The target is ATP synthase subunit delta from Robiginitalea, possibly a single domain of it: MSETLAAYRYAKAVMDLAVESKQADALEKDMRQVREAIAESEDLRDLLGNPVVNTAEKLKALKAVFAGAKPMTQKLFDVLGENKRIGLLDTVAHQFILLYEKMQGQDVALVTTAVPLSAAQEKSILSQLKKITGKETSLKNEVDPELIGGFVLRVGDLEYNASVAGKLDHLKRELIKR

The starting design is a 77-residue minibinder: DPDDAPLPGESLSEKHARRAIRLRAEYYDLLDQHDEKRERGLLSEAIEADFYRRRREYQAAMAQTYADYFQALANGL

Modelled complex:
């Protein structure tokens, strides 16, 4: 619990800064490269996991291996070094990627219907979702012929099961809370 | 405070980014520890007072550090 939770906190901390500075895409690429290098290099894994190697030596190696990484990524290495938690680096990178993927998923609405939505219905749903969430949203329509009436809409953590015309107004009232 | 001086070759914006990441991680840890104590029924008046003081201190430090980071970026420092 403690190592995964600690890694998650560092990942979330750097994700918050990256999002606000519009660097999240670049940082995600860096995190994938970190994971690949650790997975592929026994020498790097041995160095990072060796308690006899001091923090300065570990940081020097990381900065040499990842010299092309964004400055923010290299600052994450420094923060982990200051806290003597460089051994968490692979887990932090993994948690960052999961947070990045979750952030991307929040921009996708999944709607399940008994029959395919028309283009007009799709546009109407997207317009309402953008007004409600304030985010650009894409729509994925899944068809389940066994669905008896109505539709299922999932947006992020919310799930709404409704039927018939006018249900979008009901959904809007539920999301805004009166 | 190890974040007061820049590291060798570190720009001003890089120093502020390092500090911002550290402060935010510590802030999240503070919140999680407090929530755990609440769920276990371990809060006292003294623990609540300490938590709200520390939360305010972190919120102020994070706000200042984020502002310093974006100002340094805007100035190319």
């Amino acid at each position: 619990m403690s190592e995964t939770l600690a890694a998650y906190r560092y990942a979330k901390a750097v994700m918050d800064l990256a999002v606000e500075s519009k660097q999240a895409d670049a940082l995600e690429k860096d995190m994938r490269q970190v994971r690949e290098a650790i997975a592929e290099s026994e020498d790097l894994r041995d160095l990072l996991g060796n308690p006899v190697v001091n923090t300065a030596e570990k940081l020097k190696a990381l900065k040499a291996v990842f010299a092309g990484a964004k400055p923010m990524t290299q600052k994450l290495f420094d923060v982990l070094g200051e806290n003597k938690r460089i051994g968490l680096l692979d887990t932090v990178a993994h948690q960052f990627i999961l947070l990045y993927e979750k952030m991307q998923g929040q921009d996708v609405a999944l709607v399940t219907t008994a029959v395919p939505l028309s283009a007009a219905q799709e546009k109407s749903i997207l317009s309402q979702l953008k007004k409600i969430t304030g985010k650009e949203t894409s729509l994925k329509n899944e068809v389940d012929p066994e669905l008896i009436g109505g539709f299922v809409l999932r947006v992020g953590d919310l799930e709404y099961n409704a039927s018939v015309a006018g249900k979008l107004d009901h959904l809007k009232r539920e999301l805004i809370k009166r | 405070d190890p974040d007061d001086a820049p590291l060798p070759g570190e720009s001003l914006s890089e120093k502020h980014a390092r500090r911002a990441i550290r402060l935010r991680a510590e802030y999240y840890d503070l919140l999680d520890q407090h929530d755990e104590k609440r769920e276990r029924g371990l809060l006292s008046e003294a623990i609540e007072a300490d938590f709200y003081r520390r939360r305010r201190e972190y919120q102020a430090a994070m706000a200042q550090t984020y502002a310093d980071y974006f100002q340094a970026l805007a100035n190319g420092l």

All structures and binding changes here are computed predictions, with no measurement to confirm them.

We begin by swapping the binder's tyrosine 28 to glutamate, and predicted binding is weaker. From the first helix, the tyrosine lies against the target's Arg9 and Lys12 and hydrogen-bonds to its Asp16. The variant has no reliable modelled pose, but glutamate plausibly suffers from losing the ring and bringing negative charge near Asp16.

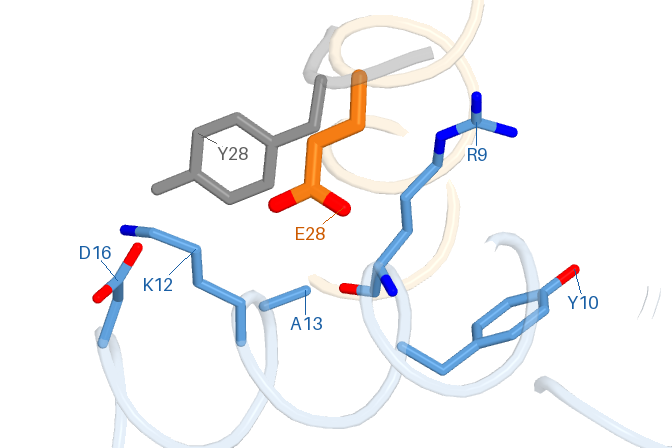
Tyrosine 28 (old, gray) to glutamate (new, orange), overlaid on the earlier pose, with target Arg9, Lys12 and Asp16 in blue. Only one of the repeated predictions is pictured each time, with dashes for its possible hydrogen bonds; some don't hold up in repeat predictions, and the text doesn't count them.

Changing arginine 18 to leucine also weakens predicted binding. This first-helix arginine touches the target's Lys75 and Val79 and forms a salt bridge with its Glu82. Leucine's placement is uncertain, but losing the bridge probably costs more than is saved by easing repulsion with Lys75.

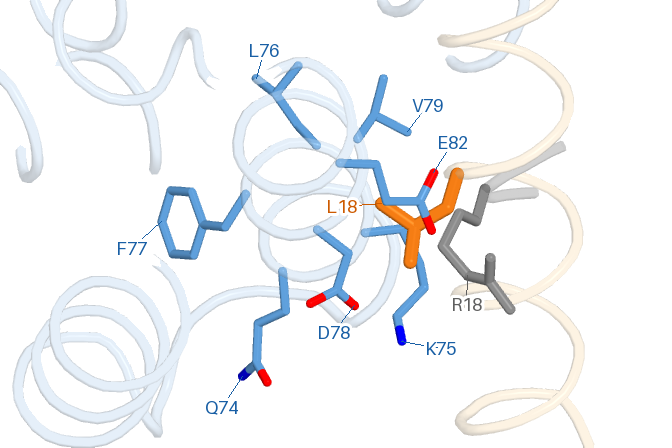
Arginine 18 to leucine on the earlier pose, with target Lys75, Val79 and Glu82.

Next comes alanine 20 to methionine, with weaker predicted binding. The alanine's methyl group, also on the first helix, rests on the target's Leu17. No dependable pose emerges for methionine, which may be too long for the space.

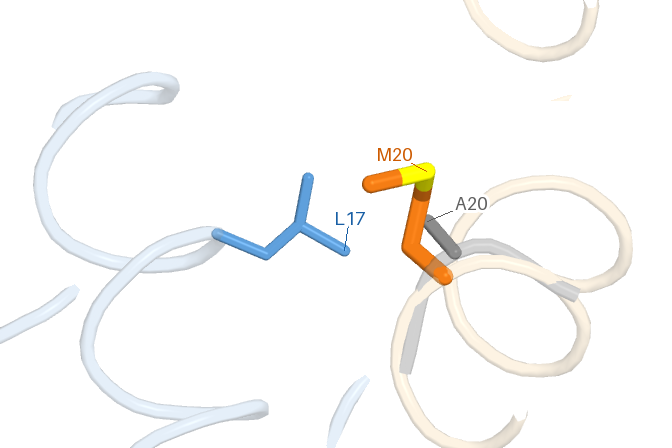
Alanine 20 to methionine on the earlier pose, beside target Leu17.

On the second helix, we swap tyrosine 69 to asparagine, and binding is predicted to weaken. The tyrosine covers the target's Leu17 and hydrogen-bonds to its Gln23. The new arrangement is unresolved, though asparagine is probably too short to do both jobs.

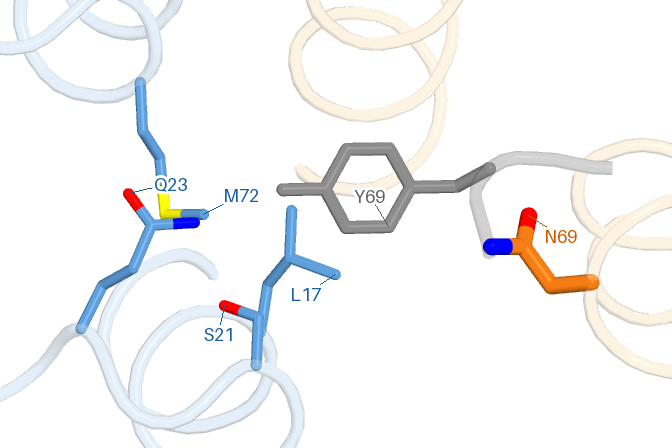
Tyrosine 69 to asparagine on the earlier pose, with target Leu17 and Gln23.

Nearby, tyrosine 66 to phenylalanine gives weaker predicted binding. The tyrosine sits against the target's Leu17 and Glu20. Only a hydroxyl is removed, suggesting that a polar tip suits this partly charged patch, but without a trustworthy pose we cannot see how.

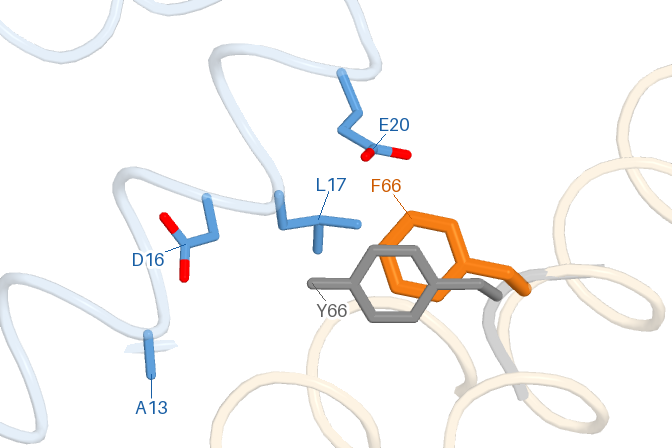
Tyrosine 66 to phenylalanine on the earlier pose, with target Asp16, Leu17 and Glu20.

Back on the first helix, arginine 24 to valine weakens predicted binding. The arginine leans on the target's Ala13, with the acidic Asp16 close by. The variant cannot be placed reliably; valine's short reach, lack of charge and poor fit to helices could all contribute.

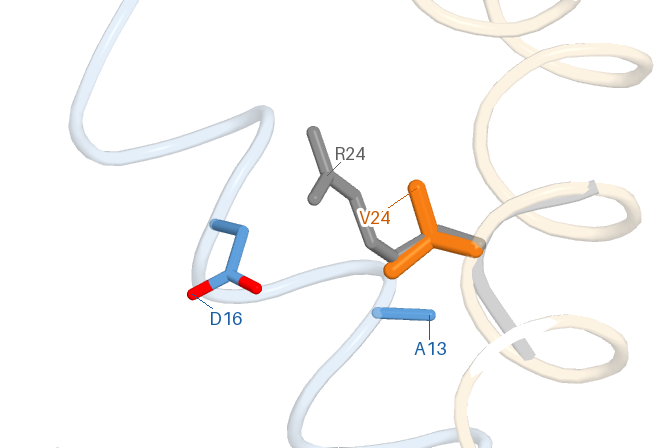
Arginine 24 to valine on the earlier pose, with target Ala13 and Asp16.

Swapping glutamate 26 to glutamine leaves predicted binding about the same. Neither side chain keeps a steady hold on the target from this first-helix position. Elsewhere, the binder's Arg22 gains a salt bridge to the target's Glu82, without evident benefit. The starting sequence remains the best design so far.

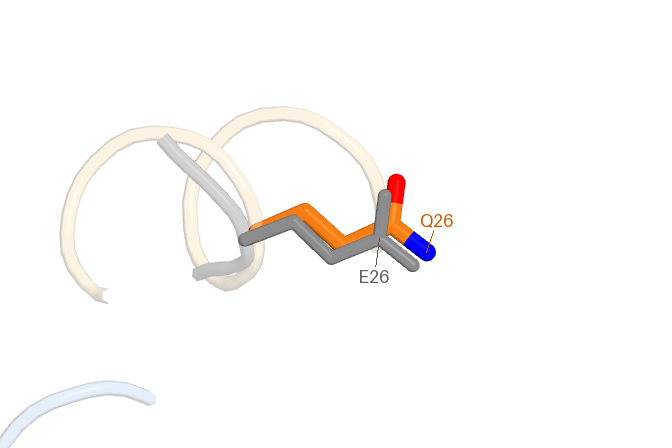
Glutamate 26 to glutamine, with no target residue near enough to draw.

With arginine 24 to methionine, predicted binding is weaker. Methionine is long, flexible and comfortable in a helix, so it could in principle replace arginine against the target's Ala13, yet it yields no convincing pose. Taken with valine, this points to the missing positive charge.

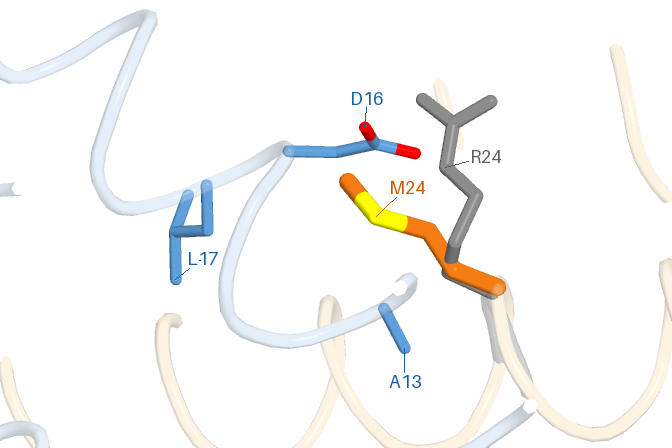
Arginine 24 to methionine on the earlier pose, with target Ala13, Asp16 and Leu17.

In the binder's opening loop, aspartate 3 to arginine makes predicted binding much stronger. The aspartate holds a negative charge near the target's Glu82, whereas arginine settles against that residue, so relief of repulsion is a likely cause. The binder's Arg22 also bridges to Glu82, and its Ile21 reaches the target's Lys75. This variant becomes the best design so far.

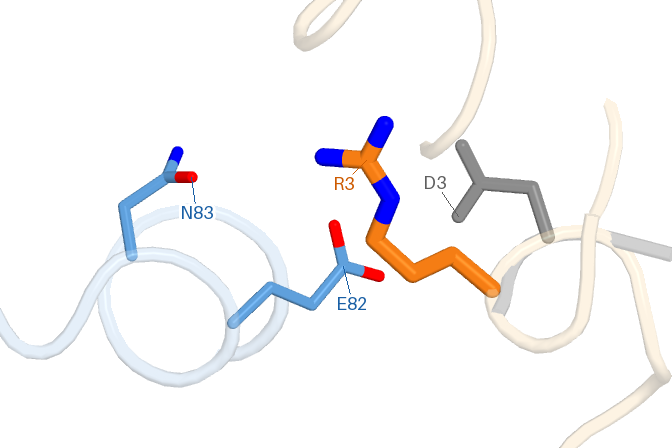
Aspartate 3 to arginine, with target Glu82 and Asn83.

On that background, we swap arginine 24 to lysine, and predicted binding is again much stronger. By now the arginine both touches the target's Ala13 and forms a salt bridge with its Asp16. Lysine keeps both interactions and also nestles against Asp16, perhaps because it delivers the same charge in a slimmer shape. The binder's Tyr66 gains a hydrogen bond to the backbone of target Leu17, while its Ile21 and Arg22 lose contact with target Leu17 and Val79, respectively. We carry Lys24 forward.

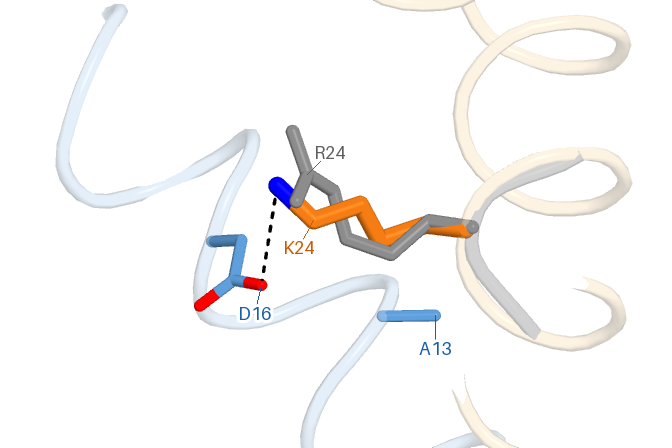
Arginine 24 to lysine, with target Ala13 and Asp16.

One position along, alanine 25 to glutamate leaves predicted binding far weaker. The alanine tucks against the target's Tyr10. With no credible pose for the variant, we can only infer that a larger, charged group fits poorly there.

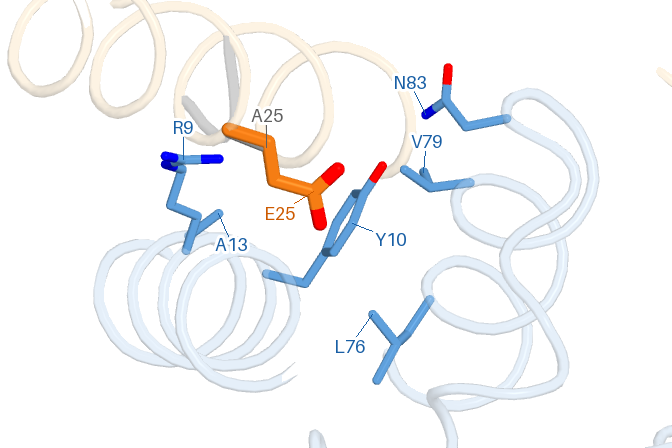
Alanine 25 to glutamate on the earlier pose, with target Tyr10, Ala13 and Val79.

For phenylalanine 70 to glutamine, on the second helix, the prediction is stronger binding. The ring lies on the target's Glu20 and Ser21; glutamine keeps the Ser21 contact and hydrogen-bonds to the backbone of Glu20. This polar patch may be a poor home for an oily ring. The binder's Ala17, Ile21 and Tyr52 also pick up the target's Lys75, Leu17 and Glu146, respectively. Gln70 joins the best design so far.

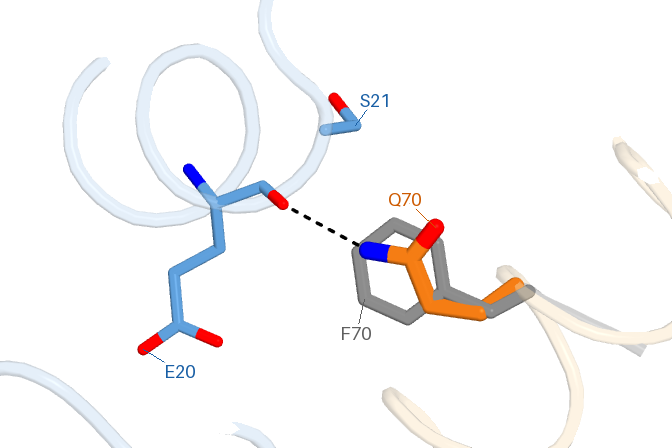
Phenylalanine 70 to glutamine, the old binder overlaid on the new pose, with target Glu20 and Ser21.

Now take isoleucine 21 to tyrosine: predicted binding is much weaker. From the first helix, isoleucine fits among the target's Val14, Leu17, Lys75 and Val79, a largely hydrophobic pocket. Tyrosine's pose is uncertain, but its bulky ring probably overfills the site.

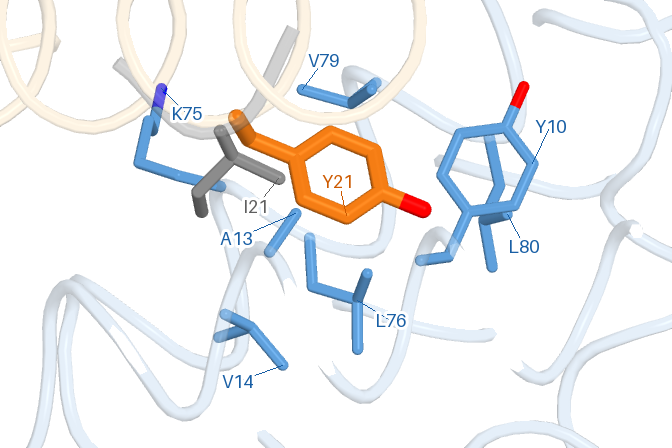
Isoleucine 21 to tyrosine on the earlier pose, with target Val14, Lys75, Leu76 and Val79.

On the second helix, methionine 62 to arginine greatly weakens predicted binding. Methionine only grazes the target's Asn161, and arginine finds no lasting partner. The binder's Tyr66 trades contact with target Asp16 for a hydrogen bond to the backbone of target Glu20, and binder Ala17 and Tyr52 lose their contacts with target Lys75 and Glu146. These shifts do not clearly explain so large an effect.

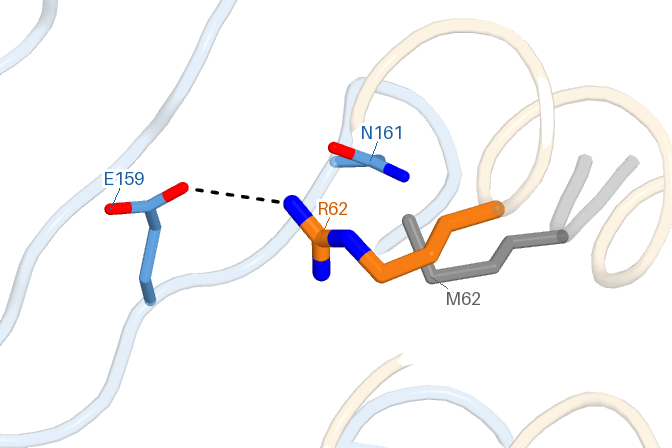
Methionine 62 to arginine, with target Glu159 and Asn161.

When we change glutamine 70 to glycine, predicted binding is essentially unchanged. Glycine gives up the contacts with the target's Glu20 and Ser21, and the binder's Tyr27 and Tyr52 no longer rest on target Glu159 and Glu146. The earlier gain here may therefore owe more to removing phenylalanine than to glutamine's hydrogen bond. We keep Gln70.

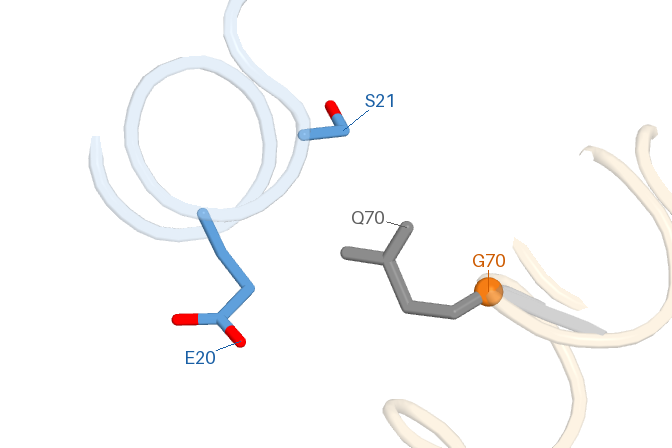
Glutamine 70 to glycine, with target Glu20 and Ser21.

Swapping tyrosine 66 to asparagine makes predicted binding weaker. In the best design so far, this tyrosine spans the target's Asp16, Leu17, Glu20 and Asn161 and hydrogen-bonds to the Leu17 backbone. Asparagine merely brushes the surface, and the binder's Lys24 shifts its salt bridge from target Asp16 to Glu20. Together with the phenylalanine variant, this suggests that both ring and hydroxyl matter.

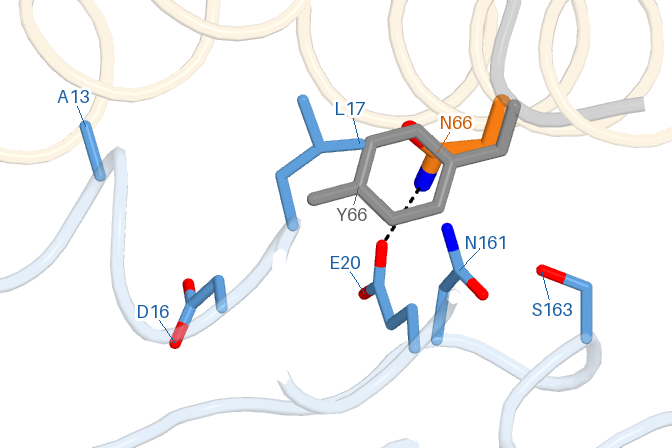
Tyrosine 66 to asparagine, with target Asp16, Leu17, Glu20 and Asn161.

With isoleucine 21 to leucine, predicted binding is far weaker. Leucine keeps isoleucine's partners and even adds the target's Ala13 and Leu76, so its own contacts do not explain the result. Elsewhere, the binder's Lys24 gains a salt bridge to target Glu20 but loses its hydrogen bond to the backbone of target Glu159. As with tyrosine, shape may be the issue: different branching could nudge the helix out of place.

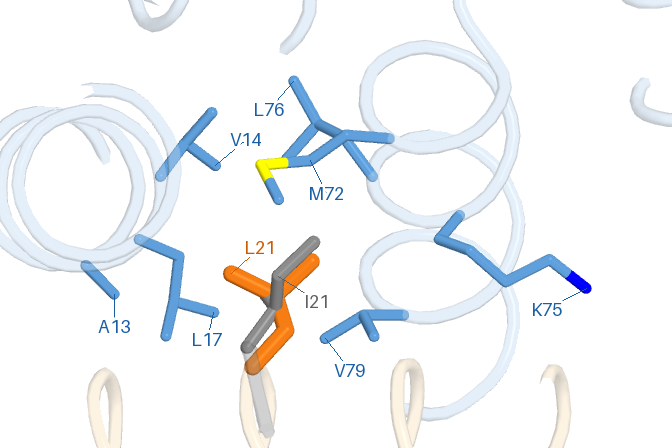
Isoleucine 21 to leucine, with target Val14, Leu17, Leu76 and Val79.

The best design overall combines aspartate 3 to arginine, arginine 24 to lysine and phenylalanine 70 to glutamine. Its interface is modelled with confidence, and its predicted binding is much stronger than that of the starting design.

Its sequence is: DPRDAPLPGESLSEKHARRAIRLKAEYYDLLDQHDEKRERGLLSEAIEADFYRRRREYQAAMAQTYADYQQALANGL

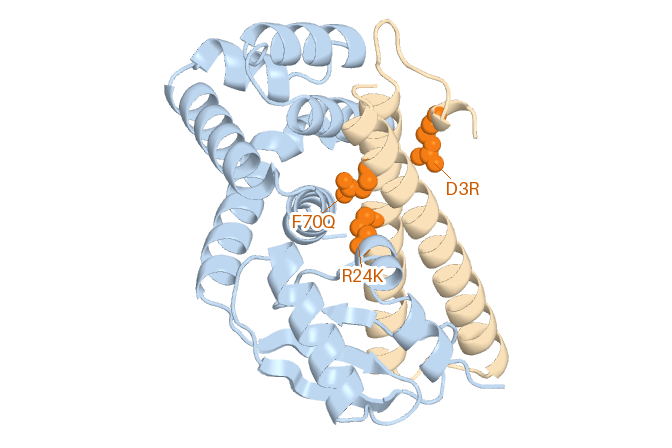
The final complex, with the target pale blue, the binder pale orange, and binder Arg3, Lys24 and Gln70 as orange spheres.

So what does this target want from a binder? The predictions favor a closely fitted hydrophobic center on the first helix, with Ile21 among the target's Val14, Leu17 and Val79, and small alanines at binder positions 20 and 25. Around it they favor complementary charge: the binder's Arg3 and Arg18 toward the target's Glu82, and a positive residue at 24, preferably lysine, toward its Asp16. The binder's Asp29 and Asp32 also pair with target Arg9, though no variant tests them.

Tyrosines are favored at binder positions 28, 66 and 69, where each combines a broad ring with hydrogen bonding. Position 70 does as well with glycine as with glutamine, and less well with phenylalanine. The predictions argue against negative charge at binder positions 3, 25 and 28, uncharged replacements at 18 and 24, extra bulk at 20, arginine at 62, and reshaping Ile21, even into something as similar as leucine.